Recognition of a bacterial Knr4/Smi1-like protein by an antibody Fv

A valine in a loop of a bacterial Knr4/Smi1-like domain-containing protein meets both chains of the antibody Fv designed against it, each of which lays an aromatic ring on it. All structures and binding effects described here are computed predictions, and none has been measured.

Target sequence: MSRERIDRELLLLREGNQAAEFFSEARPTVLYRAVPTDGARRGLPVVTDVIVPVPDGYPASLIDLAGLPVGSPFLVLVKGGGNNQGIVTVDGRQWQLASYHPHNGGGGPPWDQLHHGFHTYFDHILAWLHRLN

Starting Fv: VH: DVQLQESGPSLVKPSQTLSLTCSVTGDPFRANYWSWIRKFPGNRLEYMGYVLSKGKAEYNPSLKSRISITRDTSKNQYYLDLNSVTTEDTATYYCANIRLEYWGQGTLVTVSA VL: DIVLTQSPATLSVTPGNSVSLSCRASQSVNQQLHWYQQKSHESPRLLIKYATILESGIPSRFSGSGSGTDFTLSINSVETEDFGMYFCQQSMSWPFTFGGGTKLEIK

Modelled complex:
């Protein structure tokens, strides 16, 4: 896991006005804070926090999965039994990890360790939340 | 840490536009997206609205088309314009982030003839 | 709009005793209920987020419980610095709303 890469990528998110934080837990994790959802038009929360685990060997290893707070109304919208990737404790909260695999057979671009990172994965998280219906 | 500071007039006449500025400094990794809240006499709080990236904003329906929240990201400044004010708009105005984790000091705005 | 009803309106307590403050929502807000403290001439301060999670830097004598419509803020062994106003706030449904507040005062 390259902490230098993560720190640089979080700085890029800051430049784009998106708060994100790294937690050095037993399972290293990036937390995207207050991710916009368009929820006002759908009777859903207008923002949600999202976690993404940092893979062992990052950035050689791809970023995968997404986690939502336990009890999130967005979890009900995750289809196909995708709410089966375990529960994680980060930032004093419990999170349900969901199957979301944009770089691992899920229809997104192949992992590019030189150009992809938590700053580019944020765009995948936005698209994911928007598509949950 | 994140710090917010409101600025603007403390006295506005009825029918005028109340205009306030929020200046944001500190650690952007902790907070994004900004909002305005007001506290009326009698301790009633109202969440007025927020502004997201690219200037998309959402407003409390109670304020209808009187409110505008805008931003200048190059200056880290966020603005409130409240049109056609009446004495009922007298309140302490706060800026904060969207989830109200960080608050400015508040500025009392009195609407009076 | 979701109405949050706080009770009691005023709570008088001797320092060292424990108190509980109530917030009731007109419809379910799941765990999207947050508690704030506001002392005279100060800005509100976040105490508890998502019903039960203590904000960093807040003393452990504060705790929150509840989900859905019924929520409680508890203060174990009240200190003199704790006197002031307490507000609950919901973030489940737009527009976000606040309770009317509970004043905690010295007995």
């Amino acid at each position: 896991m390259s902490r230098e890469r993560i720190d640089r990528e979080l700085l890029l998110l800051r430049e784009g006005n998106q708060a994100a934080e790294f937690f050095s837990e037993a399972r290293p994790t990036v937390l995207y804070r207050a991710v916009p959802t368009d929820g006002a038009r759908r009777g859903l929360p207008v923002v949600t926090d999202v976690i993404v685990p940092v893979p062992d060997g990052y950035p050689a290893s791809l970023i995968d999965l997404a986690g939502l707070p336990v009890g999130s109304p967005f979890l009900v919208l995750v289809k196909g039994g995708g709410n089966n990737q375990g529960i994680v404790t980060v930032d004093g909260r419990q999170w349900q990890l969901a199957s979301y695999h944009p770089h691992n057979g899920g229809g997104g671009p192949p992992w590019d360790q030189l150009h992809h990172g938590f700053h580019t994965y944020f765009d995948h998280i936005l698209a994911w939340l928007h598509r949950l219906n | 840490d994140v710090q917010l500071q409101e600025s603007g007039p403390s006295l506005v006449k009825p029918s005028q536009t109340l205009s306030l500025t929020c200046s944001v400094t500190g650690d952007p990794f902790r907070a994004n997206y900004w909002s305005w809240i007001r506290k009326f006499p009698g301790n009633r709080l109202e969440y007025m609205g927020y502004v997201l990236s690219k200037g998309k904003a959402e407003y409390n329906p109670s304020l209808k088309s009187r409110i505008s929240i805008t931003r200048d990201t190059s200056k880290n400044q966020y603005y409130l314009d409240l049109n056609s004010v009446t004495t009922e708009d007298t309140a302490t105005y706060y800026c904060a982030n969207i989830r109200l984790e960080y608050w400015g000091q508040g500025t009392l705005v009195t609407v009076s003839a | 709009d979701i109405v949050l009803t706080q009770s009691p309106a005023t709570l008088s307590v001797t320092p060292g005793n424990s108190v509980s403050l109530s917030c009731r929502a007109s419809q379910s807000v799941n765990q999207q209920l947050h508690w704030y403290q506001q002392k005279s001439h100060e800005s509100p301060r976040l105490l508890i987020k998502y019903a039960t999670i203590l904000e960093s830097g807040i003393p452990s004598r504060f705790s929150g419980s509840g989900s859905g419509t019924d929520f409680t803020l508890s203060i174990n062994s009240v200190e003199t610095e704790d006197f002031g106003m307490y507000f609950c706030q919901q973030s489940m449904s737009w527009p976000f709303t606040f309770g009317g507040g509970t004043k905690l005062e010295i007995k």

Numbering runs sequentially along each chain and follows no antibody convention. Binder residues carry the prefix VH or VL, and the others belong to the target. The valine is V46, and its partners are VH Y50 and VL F96. Nearby, VH R99 lies against A34 and V47 and forms a salt bridge with D49, while VL Y50 and VL I53 rest on R93. In CDR-H1, VH F29 touches L10 and R14, VH R30 pairs with E21, and VH Y33 hydrogen-bonds to Q18. Each trial is compared with the best design so far, called the parent sequence.

The first trial, VL Y50F in CDR-L2, ranks far better than the start and becomes the parent sequence. The ring loses its hydroxyl but stays against R93, an arginine whose long side chain and flat tip can suit an aromatic partner. Elsewhere, VH I98 reaches V47, VL Q32 reaches P45, and VH R99 is no longer near the like charge of R33. Since the local contact is unchanged, the gain may come from a better seating of the whole Fv.

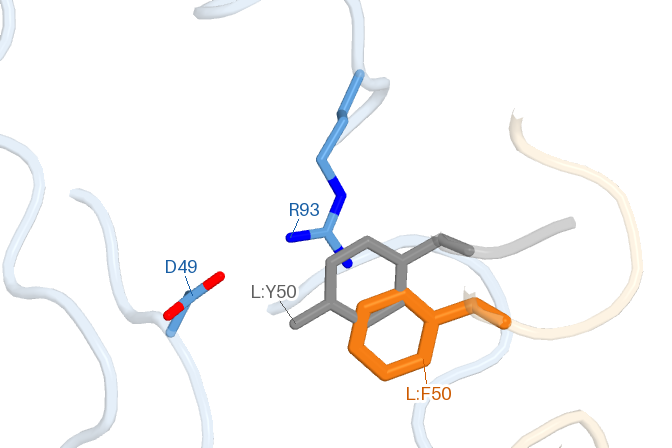
VL Y50F is shown with D49 and R93, with the old side chain in gray, the new one in orange and target residues in blue. Here and below, any dashes link polar atoms that lie close in one sampled model; only those that persist from model to model count as bonds in the text.

Combining VH R99A with VL M92L gives a design that ranks far worse. In the parent sequence, the CDR-H3 arginine engages A34, V47 and D49, and the CDR-L3 methionine lies against P45 and P73. The variant cannot be placed reliably on the target. Alanine may be too short, or branched leucine may fit the prolines poorly, but their effects cannot be separated.

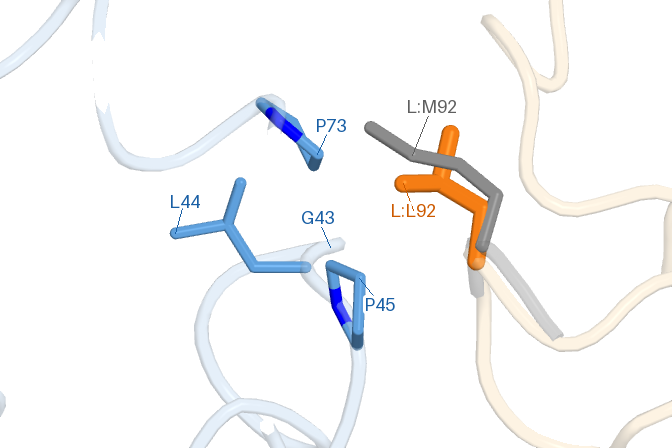
VL M92L is laid onto the earlier design's pose, beside target G43, L44, P45 and P73.

The double replacement VL F50V/M92S ranks far worse. It shrinks both the ring that covers R93 and the side chain that spans P45 and P73, and no dependable binding geometry emerges. Loss of nonpolar surface is a plausible cause, although neither replacement can be blamed individually.

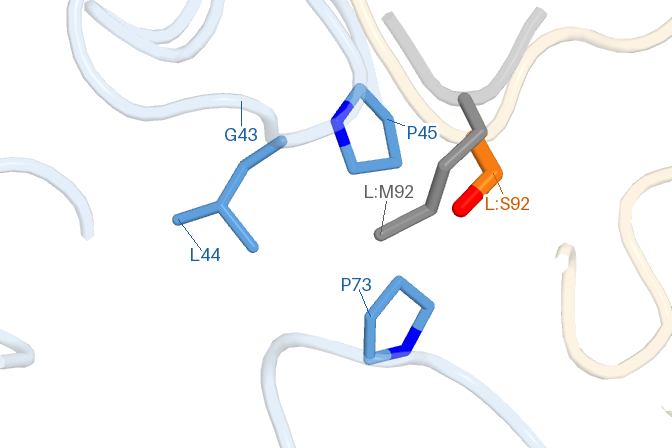
VL M92S appears with target G43, L44, P45 and P73.

With VH E58I in CDR-H2, the Fv ranks far worse. The glutamate rests against A40 in a target helix, whereas the isoleucine variant has no well-defined position on the target. A neighboring alanine might seem to invite a hydrophobic residue, so this contact does not explain the result. Glutamate's polarity or its unbranched stem may matter to the Fv itself.

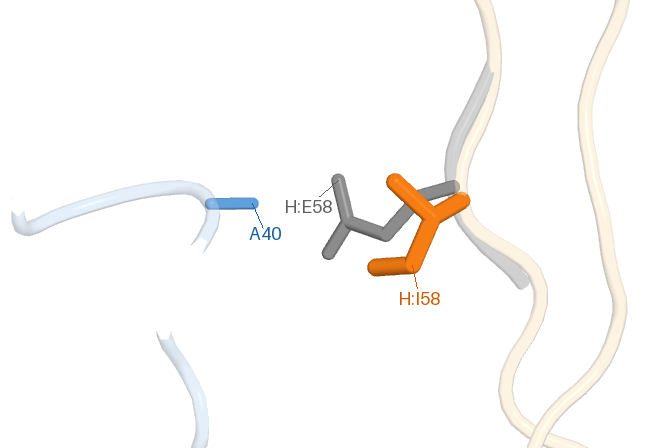
VH E58I is superposed on the earlier design's pose, next to target A40.

VL S91V, in CDR-L3, ranks far worse than the parent sequence. Serine only grazes P45, and valine keeps no consistent contact with the target. Both VL Q32 and VL M92 lose P45, while VL N30 gains a hydrogen bond to the G71 backbone and VL W94 meets V46. The added bulk probably shifts the light-chain loops, at a cost the new contacts do not repay.

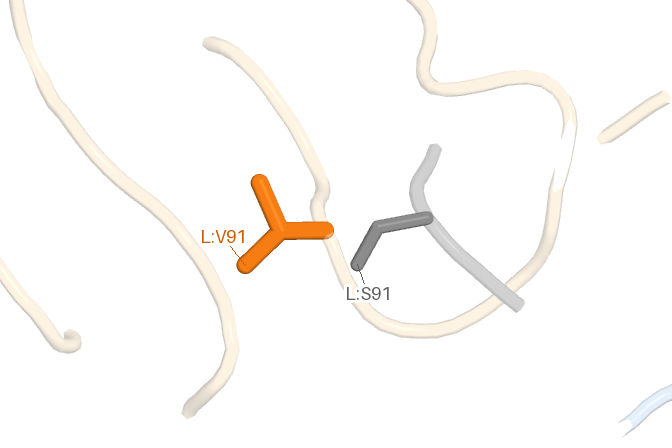
VL S91V is shown with no target residue near enough to be drawn.

The next trial, VH Y33I/E58L, ranks far worse. It removes the tyrosine that hydrogen-bonds to Q18 and leans on P36, along with the glutamate beside A40, and the modelled complex becomes too uncertain to interpret. An isoleucine side chain cannot supply that hydrogen bond, but the earlier result at VH 58 makes leucine a suspect as well.

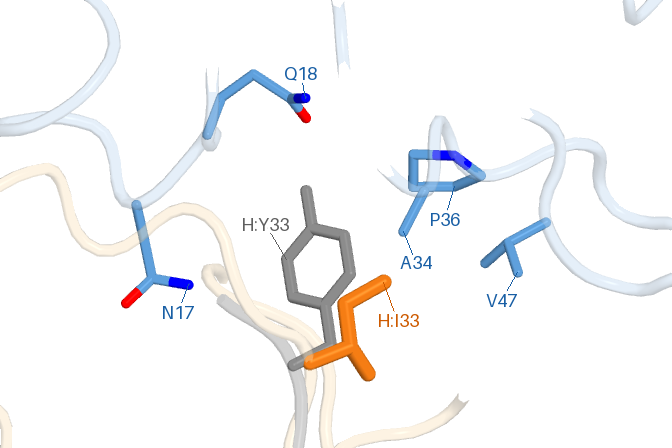
VH Y33I is laid onto the earlier design's pose among target N17, Q18, A34, P36 and V47.

An Fv bearing VH S53Y in CDR-H2 ranks far worse. The small serine makes only glancing contact with N17, and with tyrosine in its place the Fv finds no convincing seat on the target. There may be too little room for a ring beside this target loop.

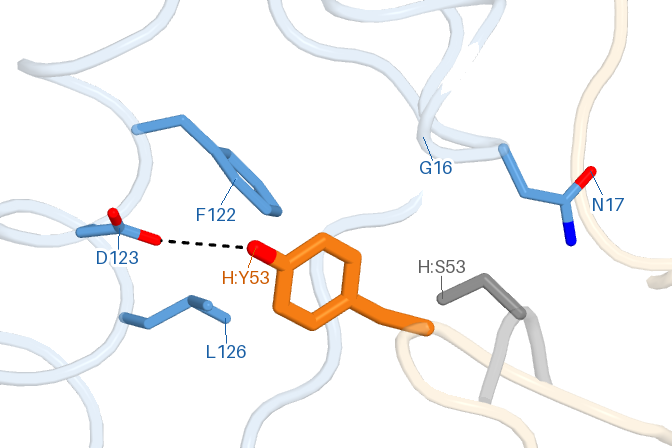
VH S53Y is shown with target G16, N17, F122, D123 and L126.

When CDR-H1 carries VH A31V/Y33N, the design ranks worse. Valine brushes A19 just as alanine does. Asparagine hydrogen-bonds to the A34 backbone but gives up the tyrosine's contacts with Q18 and P36. In addition, VH R99 loses V47 and VL Q32 loses P45. The contacts point toward the missing ring as the cause, though the trial does not isolate it.

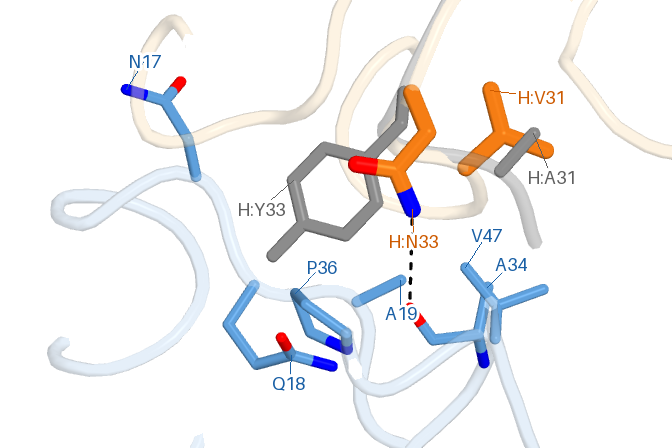
VH A31V/Y33N appears among target N17, Q18, A19, A34, P36 and V47.

The single replacement VL M92Y ranks worse. Methionine reaches both P45 and P73, whereas tyrosine keeps only P73. VL Q32 also leaves P45 and VH R99 leaves V47, although VL N30 picks up the G71 backbone and VL W94 picks up V46. A flexible chain seems better able than a rigid ring to bridge the two prolines. As with VL S91V, the poorer result accompanies a retreat from P45.

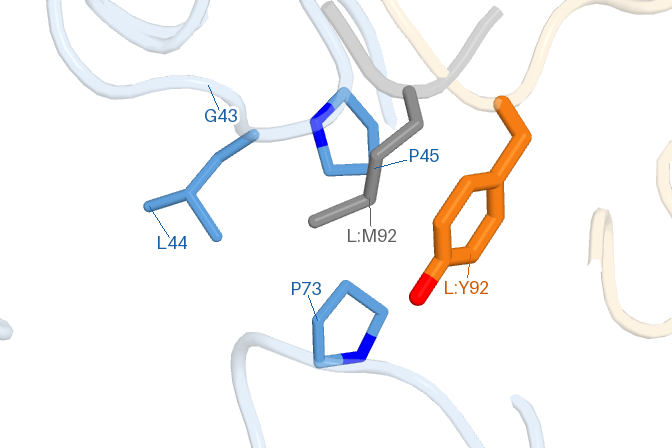
VL M92Y is drawn beside target G43, L44, P45 and P73.

With VL F50D, the design ranks about the same, and the parent sequence keeps its phenylalanine. Aspartate exchanges the ring's contact with R93 for a salt bridge to the same residue, and VH D27 gains a salt bridge with R14. Evidently R93 can be met either by a nonpolar face or by an opposite charge. The cost of stripping water from the charged groups may be why the new pairs bring no net gain.

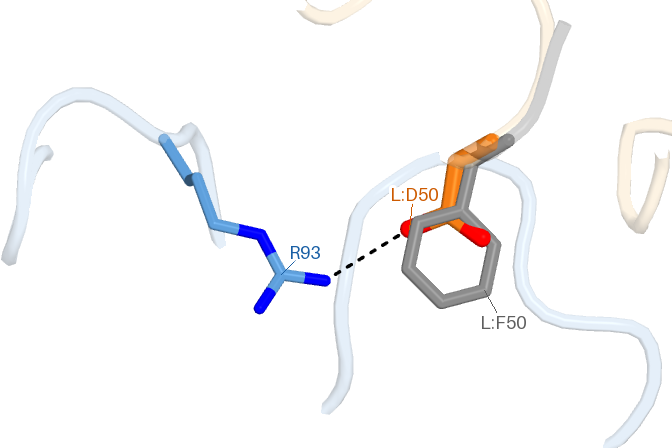
VL F50D is shown next to target R93.

VL N30K, in CDR-L1, ranks about level with the parent sequence and is not carried forward. Asparagine skims G71 and P73, while the longer lysine lies properly against P73. Elsewhere, VH R99 returns to the vicinity of the positive R33. These small changes may cancel, or this position may simply contribute little.

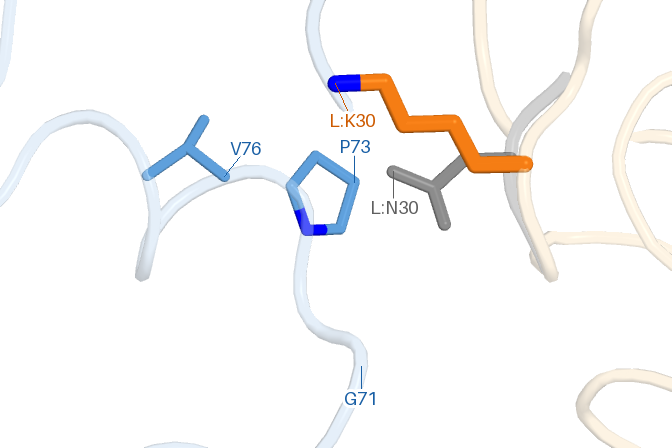
VL N30K appears with target G71, P73 and V76.

The trial of VH R99G ranks far worse. Glycine retains none of the arginine's contacts with A34, V47 and D49, and VH I98 and VL Q32 come away from V47 and P45, respectively. New contacts from VH D27 to R14, VH R30 to E21 and VL N30 to the G71 backbone do not compensate. Removing the side chain probably leaves a gap over A34 and V47, and may also loosen CDR-H3.

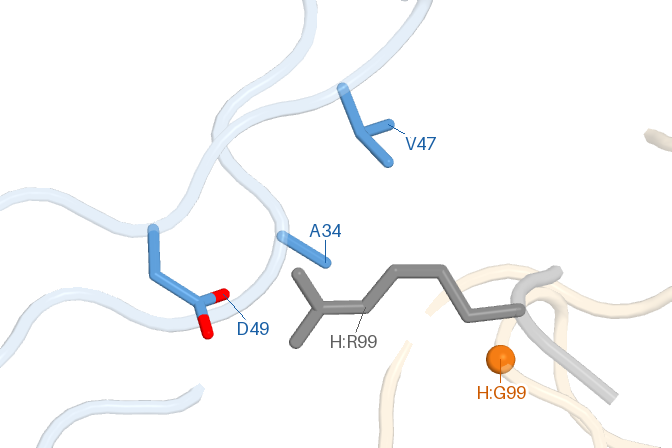
VH R99G is shown with target A34, V47 and D49.

At the neighboring CDR-H3 position, VH I98K ranks far worse. Isoleucine sits against V46 and V47, one aliphatic side chain on two others. The lysine variant yields no trustworthy model of the complex. A likely reason is that it brings a charge onto a nonpolar patch where the valines cannot satisfy it.

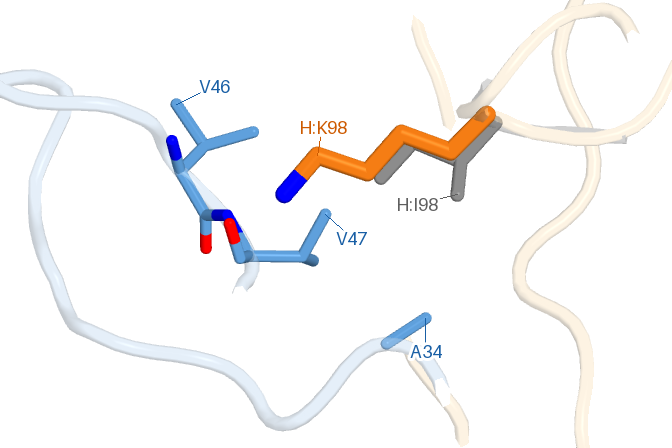
VH I98K is laid onto the earlier design's pose, beside target A34, V46 and V47.

A design with VH I98P ranks far worse. It gives up the isoleucine that covers V46 and V47, and its placement on the target is uncertain. Proline is nonpolar, but it has less reach and restricts the backbone. The position therefore appears to need the right shape as well as hydrophobicity.

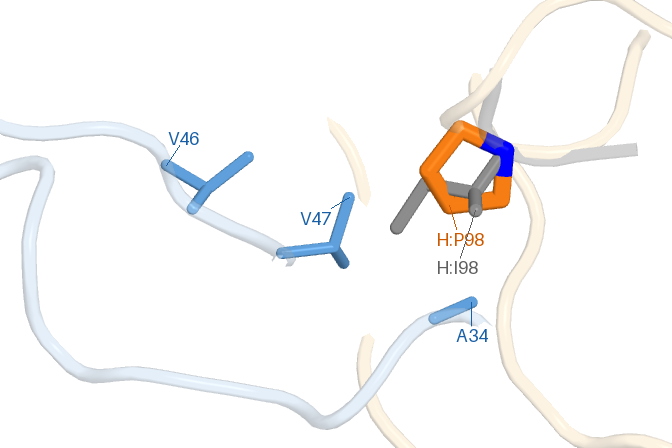
VH I98P is drawn with target A34, V46 and V47.

VH R99Q ranks better and joins VL Y50F in the parent sequence. Glutamine stays against A34 and V47. It gives up the salt bridge with D49, but also removes a positive charge from the neighborhood of R93. Further away, VH F29 settles against L10 and L11, while VH E58 loses A40. Taken with the glycine result, this suggests that covering A34 and V47 matters more than pairing with D49, whose benefit the nearby target arginine may offset.

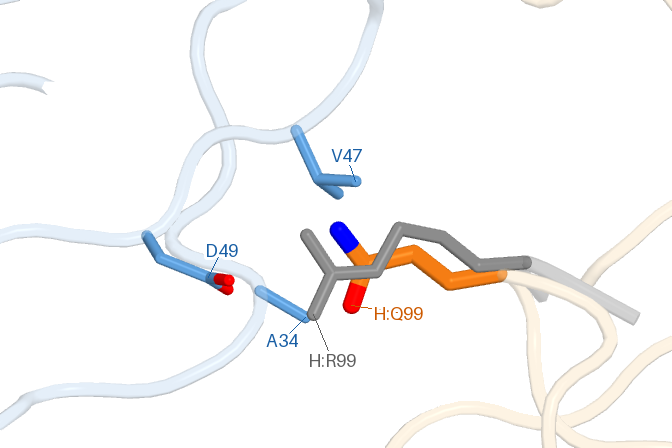
VH R99Q appears beside target A34, V47 and D49.

Introducing VL S91L gives an Fv that ranks far worse. Leucine makes only the same marginal contact with P45 as serine, so the contacts do not account for the drop. Because valine also fares badly here, serine's small size or its hydroxyl may be important within the Fv.

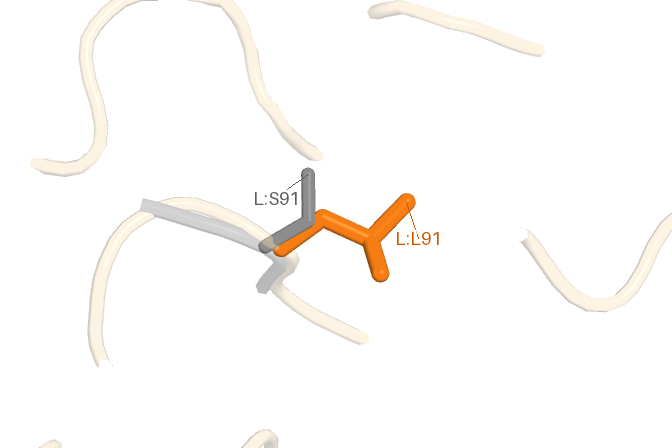
VL S91L is shown with no target residue within drawing distance.

The combination of VH R30K and VL F96Y ranks better and becomes the parent sequence. In CDR-H1, lysine preserves the arginine's close contact and salt bridge with E21, without approaching the like charge of R33. In CDR-L3, tyrosine keeps a ring on V46 and adds a hydrogen bond to that residue's backbone. VH I98 and VL W94 also close onto V46, and VH E58 regains A40. Both replacements make chemical sense, and the trial cannot divide the credit between them.

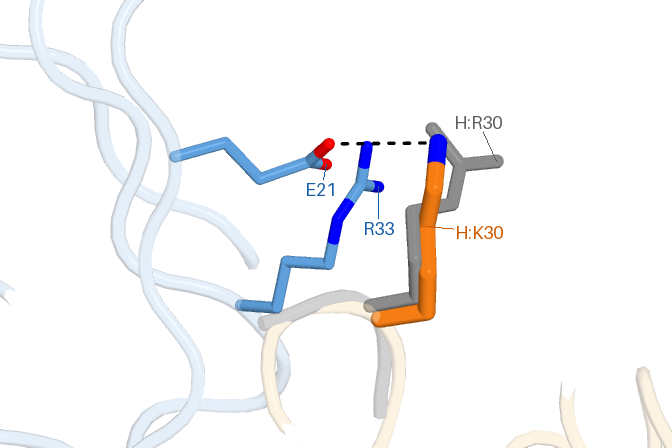
VH R30K is shown with target E21 and R33.

The best design overall carries VH R30K/R99Q and VL Y50F/F96Y. It ranks far better than the starting Fv, and its interface is predicted with confidence.

Final Fv: VH: DVQLQESGPSLVKPSQTLSLTCSVTGDPFKANYWSWIRKFPGNRLEYMGYVLSKGKAEYNPSLKSRISITRDTSKNQYYLDLNSVTTEDTATYYCANIQLEYWGQGTLVTVSA VL: DIVLTQSPATLSVTPGNSVSLSCRASQSVNQQLHWYQQKSHESPRLLIKFATILESGIPSRFSGSGSGTDFTLSINSVETEDFGMYFCQQSMSWPYTFGGGTKLEIK

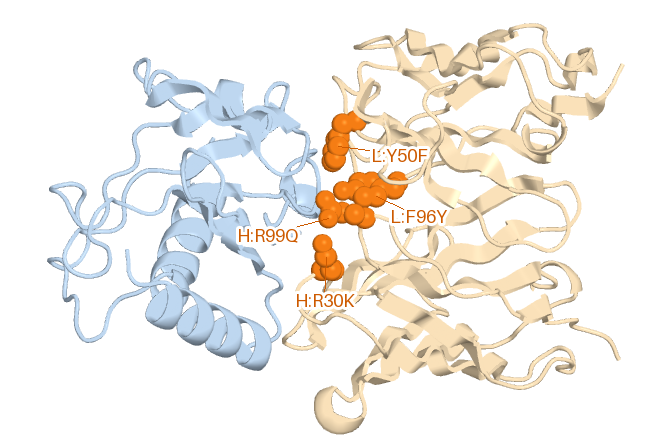
The whole final complex is shown with the target in pale blue, the Fv in pale orange and the side chains that differ from the start as orange spheres.

Against this target, the predictions favor a binder that closely covers the nonpolar stretch of P45, V46 and V47. The rings of VH Y50, VL W94 and VL Y96 surround V46, with the last also hydrogen-bonding to its backbone. The aliphatic VH I98 spans both valines, and the flexible VL M92 joins VL Q32 across P45 and P73. VH 99 does best with glutamine, which is neutral and long enough to cover A34 and V47. Alongside this core, VH Y33 engages Q18, A34 and P36, and VH F29 rests on the helix bearing L10, L11 and R14, although no trial tests either alone.

The target's arginines shape the preferences for charge. Opposite R93, VL 50 is better served by phenylalanine or aspartate than by tyrosine. The favored design pairs VH K30 with E21 and VH K56 with D38, and it sheds like-charge approaches to R33 and R93, though VH K56 remains near R41. The predictions argue against lysine or proline at VH 98, glycine at VH 99, tyrosine at VH 53 or VL 92, and branched hydrophobic residues in place of VL S91 or VH E58.